Biochemist: The target is a MaoC-like domain-containing protein from a Deltaproteobacteria bacterium: MVRITKDTEIGQEFAGKPKKMIWERVWTFSGGVFTSQGWPKKNLHTDIEFAQNLGLPTVGVSATQYLGHMAELMIDLFGEAWLNHGRMSNVKFIKLVVDGDMLVSKAKVVGKEQEGSTVKYVLDIYVENQNHDKVLVGTATGIAG

The starting minibinder is: GITLKEALAILKDLKEELKAAKTREEREEVLEKIKTAIVEYVKKPGMKYARLVAFSRLEDKVFDDL

Modelled complex:
Amino acid sequence: MVRITKDTEIGQEFAGKPKKMIWERVWTFSGGVFTSQGWPKKNLHTDIEFAQNLGLPTVGVSATQYLGHMAELMIDLFGEAWLNHGRMSNVKFIKLVVDGDMLVSKAKVVGKEQEGSTVKYVLDIYVENQNHDKVLVGTATGIAG
Amino acid sequence: GITLKEALAILKDLKEELKAAKTREEREEVLEKIKTAIVEYVKKPGMKYARLVAFSRLEDKVFDDL
């Protein structure tokens, strides 16, 4: 059962499952959707010395990894059909995320428009770390009904 | 590519191998196998978000509760 329906109200807030970004998870995602053969094993997402030489405190989390967490929340809210009709726009990666951070995807309904038998929603979306700092902000759309 | 059922079966065994790995080298060897299995499932043609979500869901199966 999807969490957004035609009766969902402006101002409602939703959160996804918290994700602990342990080193093994960050390592395994390295290369995002490009995790096929050829991605260098030693990089800023896998090797602490490499990351520290670039000025990071430890290995950095690939931004596309938690963009995927937000897409997962959208599917939880609107169902699998979100992959066909949904959009994310104006997405900004505004704070460094490193191994060990706990991330939560969140959304707030900011727009609602009845369109025949369906309802179109506009959401403010953001990802927060364990300190409630936003690390990703943006806008999403989805259709209920 | 492989099916979701095949991927989940492979990842279940690899999760146990990962729990048993002691050195960074041993852990990286197991993580490479895990990445390969996930990639074999998600490499089919499709929207970027579909592949990202598929990857995220399989990550959860392996790395939650580690």

Structural biologist: All the structures and binding effects here are computed predictions, not laboratory measurements.

Biochemist: Is predicted binding lower or higher after E28K/E59N in the binder?

Structural biologist: Much lower. K28 still lies against target W23 and W27, but N59, in binder helix 3, loses the glutamate's salt bridge to target R25 and hydrogen bond to Q65. That loss may contribute, though the mutations aren't separated.

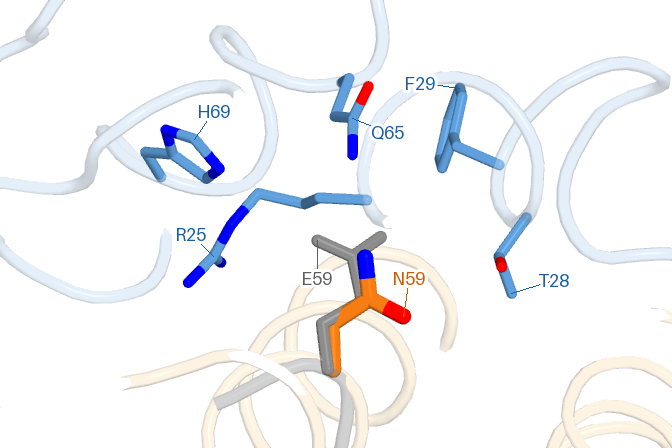
E59N near target R25 and Q65, with the old side chain gray, the new one orange and target residues blue. Each close-up shows one of several predicted models, with close polar atoms joined by dashes; the text counts only contacts that most of the models share.

Biochemist: Does R27T/K35L/Y49R/S56Y give the target a stronger partner?

Structural biologist: No, a far weaker one is predicted. T27 loses the salt bridge to target E24, and R49 leaves the hydrophobic patch around target W82 and M88. Bulky Y56 trades hydrogen bonds with target K19 and E72 for packing against F29, G68 and H69, possibly crowding binder L52, which loses contacts.

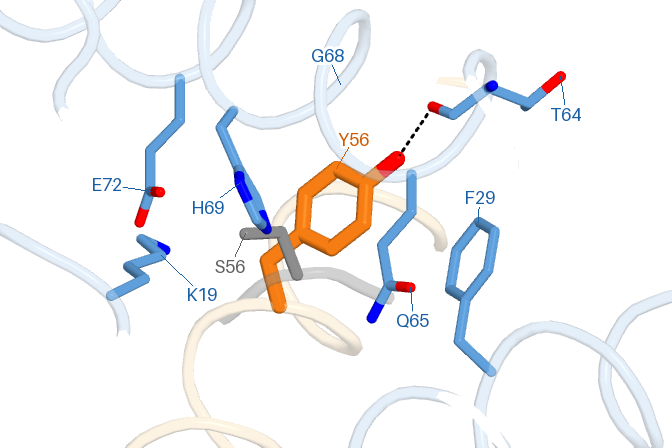
S56Y among target K19, F29, G68, H69 and E72.

Biochemist: How does E32D/S56A alter recognition of the target?

Structural biologist: Predicted recognition is essentially unchanged. D32 hardly reaches target W27, and A56 cannot hydrogen-bond to target K19 or E72, so those contacts seem dispensable. The starting design remains the current lead.

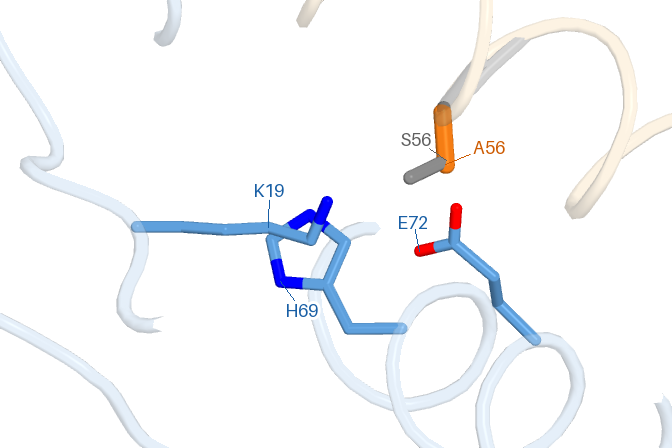
S56A beside target K19, H69 and E72.

Biochemist: Is R24E/D60G an upgrade or a downgrade?

Structural biologist: A predicted downgrade. Binder position 24 largely lets go of target W23, and G60 gives up salt bridges to target K17, K19 and R25. That basic cluster probably prefers an acid, and glycine also tends to destabilize helices.

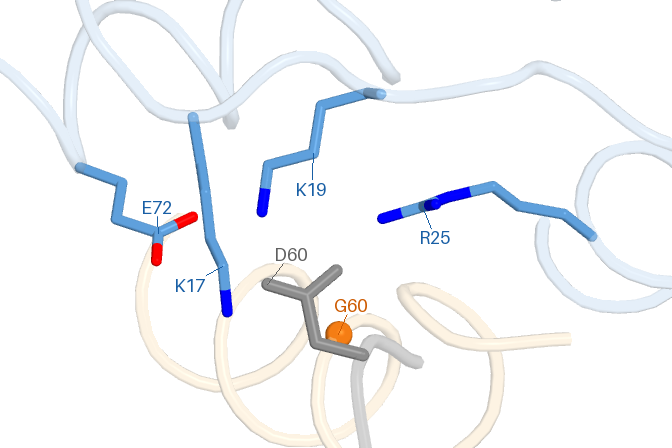
D60G facing target K17, K19 and R25.

Biochemist: True or false: K35Y/A50L/F55K would favor binding.

Structural biologist: False; it is predicted to disfavor binding. Y35 shifts from target W27 toward G31 and V33, and L50 only grazes target L83. K55 keeps target F29 but loses T28, putting a charge where an aromatic ring probably fits better.

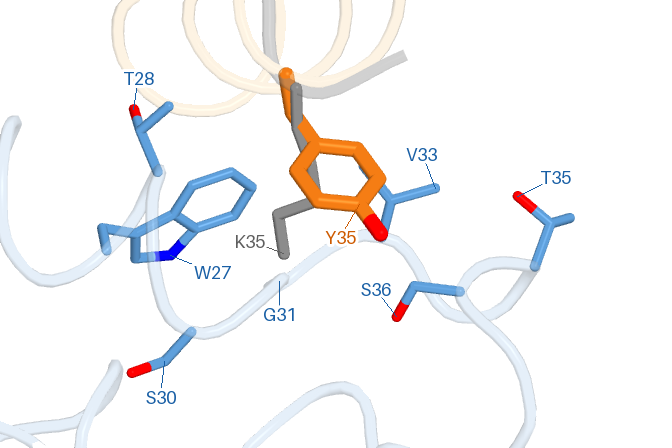
K35Y near target W27, T28, G31 and V33.

Biochemist: Does binding rise or fall with L31N/V39L/F63W?

Structural biologist: It is predicted to fall sharply, and no reliable bound arrangement emerges, so the new contacts are unknown. Binder L31 normally rests on target W23, E24 and W27, and F63 on I22, E24, R25 and T28. Making the former polar or enlarging the latter could spoil the fit.

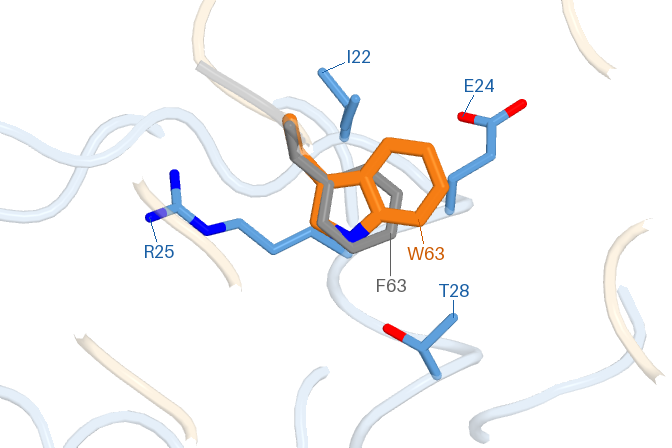
F63W with target I22, E24, R25 and T28.

Biochemist: Would R27H/L31I/D60S/F63R make a stronger partner?

Structural biologist: No, a much weaker one is expected, again without a trustworthy placement. The variant removes the charges that pair with target E24 and the basic cluster, and alters binder L31 and F63, so I can't single out a cause.

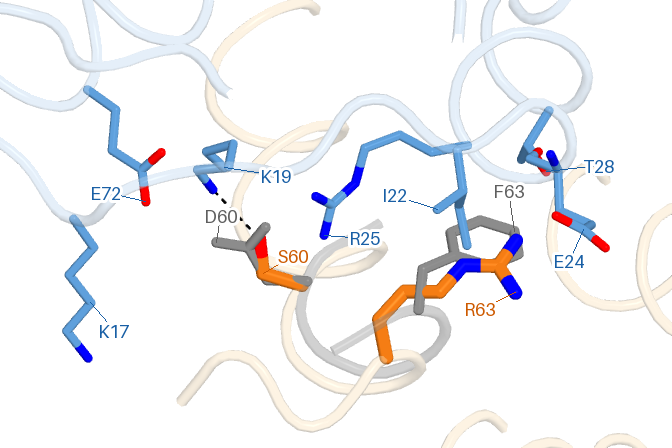
F63R and D60S near target K17, K19, I22, R25 and T28.

Biochemist: What does A20K/M47E do to recognition?

Structural biologist: Predicted recognition improves, and this becomes the current lead. The contacts don't explain it: K20, in binder helix 1, has no lasting contact with the target, and E47, in a loop, touches target L83 less than methionine does.

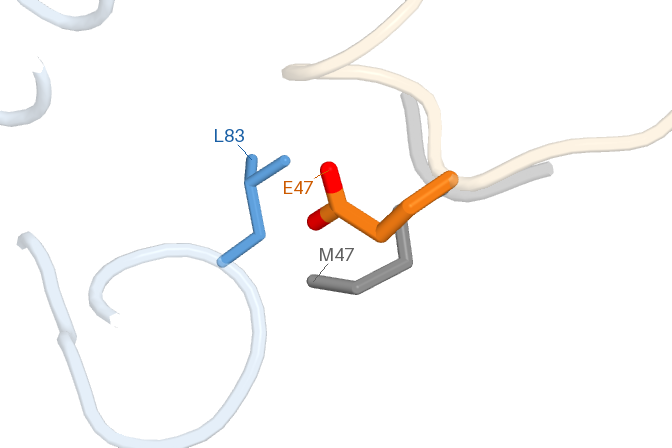
M47E beside target L83.

Biochemist: Upgrade or downgrade for E16A/K35S/E47H/S56T?

Structural biologist: A predicted upgrade, and all the mutations carry forward. A16 stays off the interface. S35 gives up target W27 but hydrogen-bonds to the backbone of T28, while H47 rests on target L83 and bonds to its backbone. T56 swaps serine's hydrogen bonds for packing against target K19 and H69, and binder R57 gains a salt bridge to target E72. The credit could be shared.

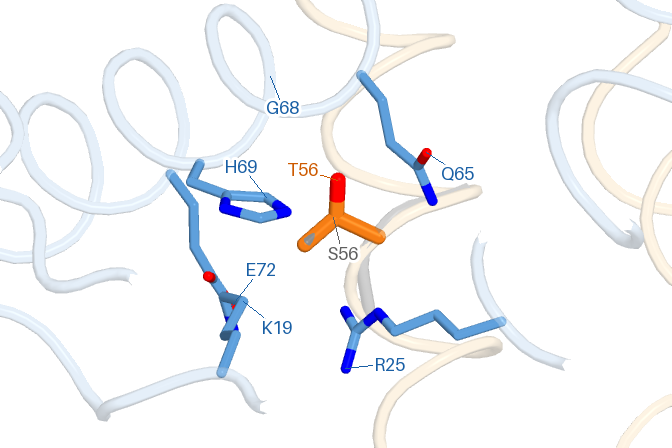
S56T among target K19, H69 and E72.

Biochemist: True or false: R24H/R27K/Y49K would favor binding over the current lead.

Structural biologist: False; predicted binding is about the same, so the lead stays. H24 keeps target W23, and K27 preserves the salt bridge to target E24. K49 loses target L67, A71 and M88 but retains W82 and bonds to the backbone of G86.

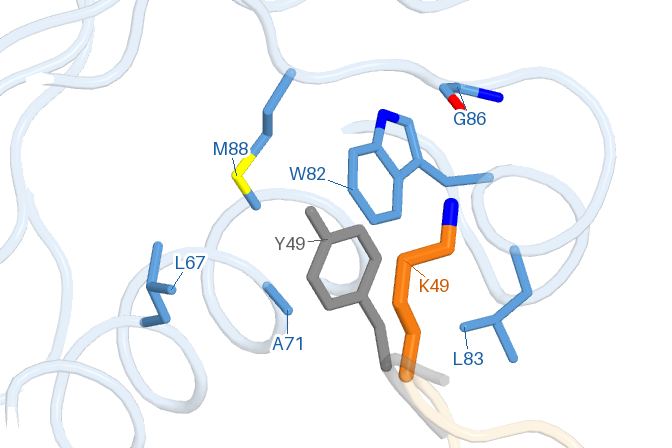
Y49K near target L67, A71, W82, G86 and M88.

Biochemist: Is binding lower or higher after E32W/H47F/A50I/F55Y?

Structural biologist: Lower, by prediction. W32 extends packing to target G32 and V33 but forfeits the salt bridge to K41 that glutamate makes in the current lead. F47 leaves target L83, while I50 and Y55 keep their neighbors. The losses may outweigh Y55's new bond to the backbone of target T28.

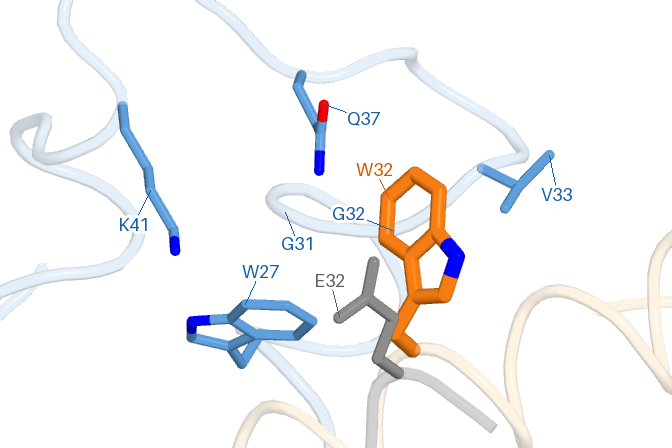
E32W near target W27, G32, V33 and K41.

Biochemist: Does R27K/Y49K alone give a stronger partner?

Structural biologist: No, an equivalent one is predicted. K27 again pairs with target E24, and K49 holds only target W82. The tyrosine's broader packing appears replaceable, and comparison with R24H/R27K/Y49K suggests R24H matters little.

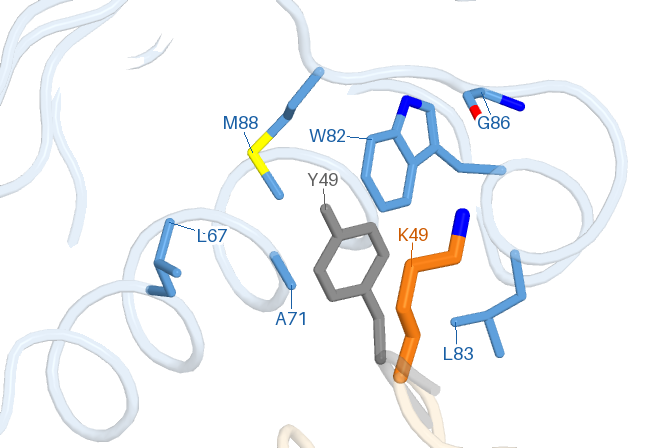
Y49K with target A71, W82, L83 and M88.

Biochemist: How does R24H/K48W/F63Y change recognition?

Structural biologist: Predicted recognition improves, making this the current lead. H24 stays on target W23. W48 packs against target F34 and T35, where lysine has no steady contact. Y63 keeps phenylalanine's packing and adds hydrogen bonds to target T28 and the backbone of E24. Either aromatic substitution could account for the gain.

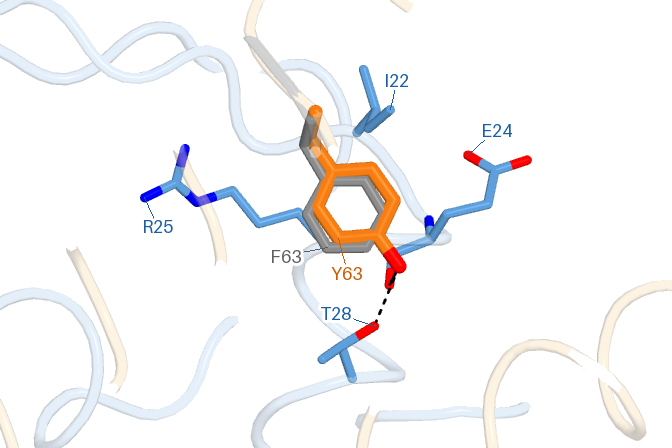
F63Y among target I22, E24, R25 and T28.

Biochemist: Is L31V/W48F/V53P/F55M an upgrade or a downgrade?

Structural biologist: A downgrade in the model. V31 no longer reaches target W23, F48 moves from target F34 and T35 to V33 and T64, and M55 loses target T28 and F34. P53 retains valine's contacts, but proline may strain binder helix 3.

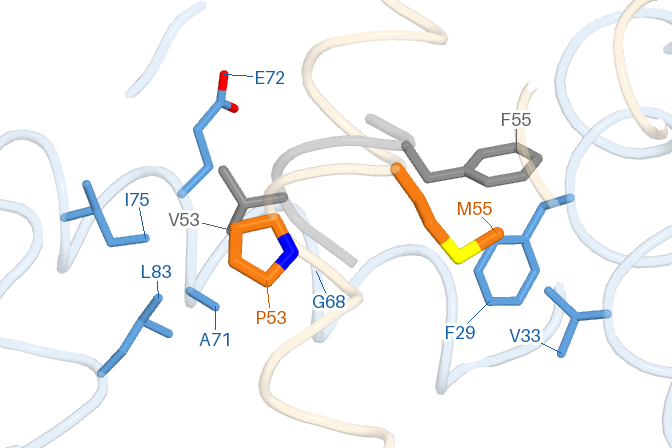
V53P and F55M near target F29, V33, A71, E72 and I75.

Biochemist: True or false: R51T/L52F/D64E would favor binding.

Structural biologist: False; it is predicted to disfavor binding strongly. T51 still touches target F34, and E64 still pairs with target K17. F52, however, loses target F29 and G68, and binder V42 and W48 come off F34. The ring may be too large for leucine's site.

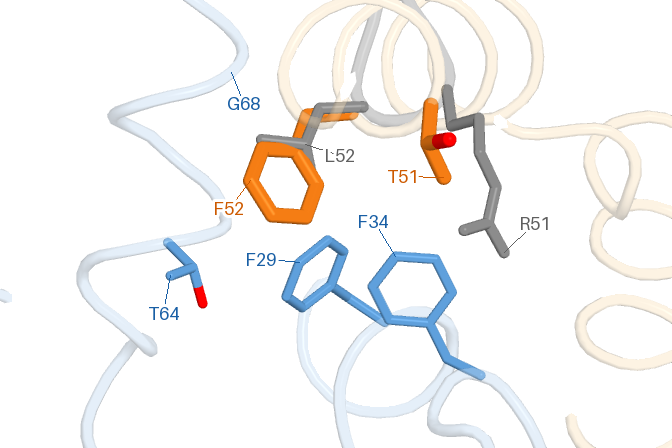
L52F and R51T beside target F29, F34, T64 and G68.

Biochemist: Does E28R/L31F lower or raise binding?

Structural biologist: It lowers predicted binding greatly. R28 loses target W23, and although F31 keeps leucine's neighbors, binder E32 loses its salt bridge to target K41. Extra bulk or the charge reversal may shift binder helix 2.

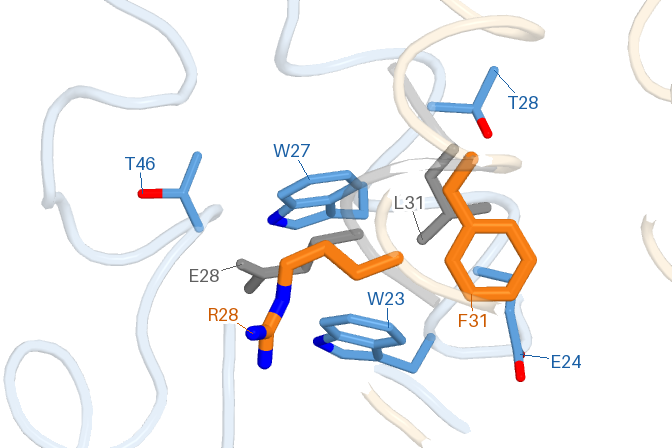
L31F and E28R against target W23, E24 and W27.

Biochemist: Would V42A/E59A give a stronger partner?

Structural biologist: No, a weaker one is predicted. A42 scarcely reaches target F34, and binder W48 and R51 lose it too. A59 gives up the salt bridge to target R25 and the hydrogen bond to Q65, as N59 does, which supports a role for the glutamate.

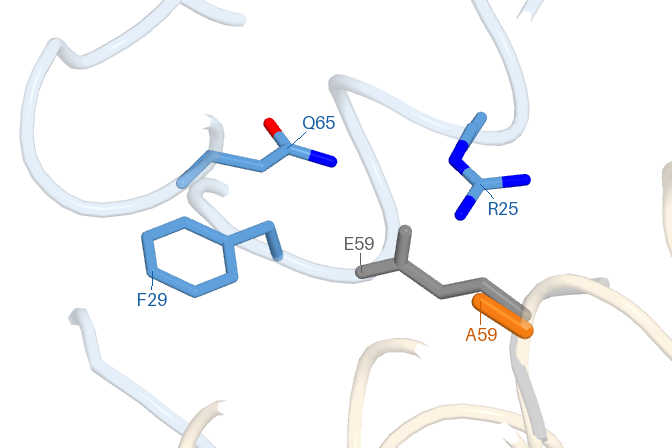
E59A near target R25, F29 and Q65.

Biochemist: Which design is best overall?

Structural biologist: The one carrying E16A/A20K/R24H/K35S/M47H/K48W/S56T/F63Y, with a confidently modelled interface and far better predicted binding than the start: GITLKEALAILKDLKAELKKAKTHEEREEVLEKISTAIVEYVKKPGHWYARLVAFTRLEDKVYDDL

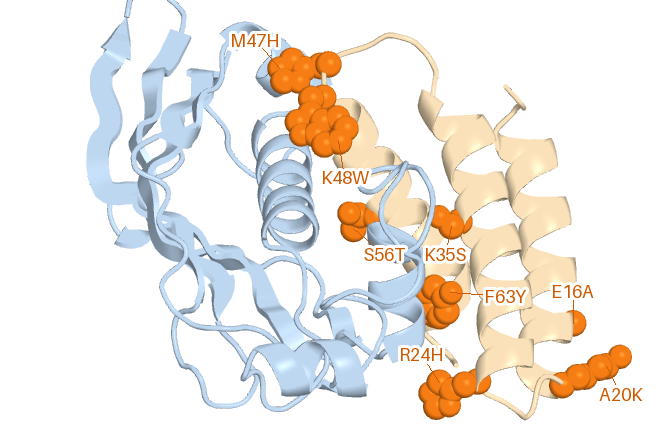
The final complex, with the target pale blue, the binder pale orange and side chains that differ from the start as orange spheres.

Biochemist: What does this target want from a binder?

Structural biologist: The predictions favor hydrophobic packing flanked by complementary charges, though most mutations come in groups, so individual roles are inferred. On binder helix 2, they favor L31 against target W23 and W27, a positive residue at 27 for target E24, and V42 on target F34. On helix 3, they favor W48, L52 and F55 around target F29 and F34, a small residue such as threonine at 56, acids at 59 and 60 facing target R25 and K19, and Y63 bonding to target T28. Binder position 49 tolerates lysine.

The changes to avoid are those recurring or prominent in variants predicted to bind worse: replacing binder L31, making 28 positive, adding large rings at 52 or 56, putting proline in helix 3, and removing the acids at 59 and 60.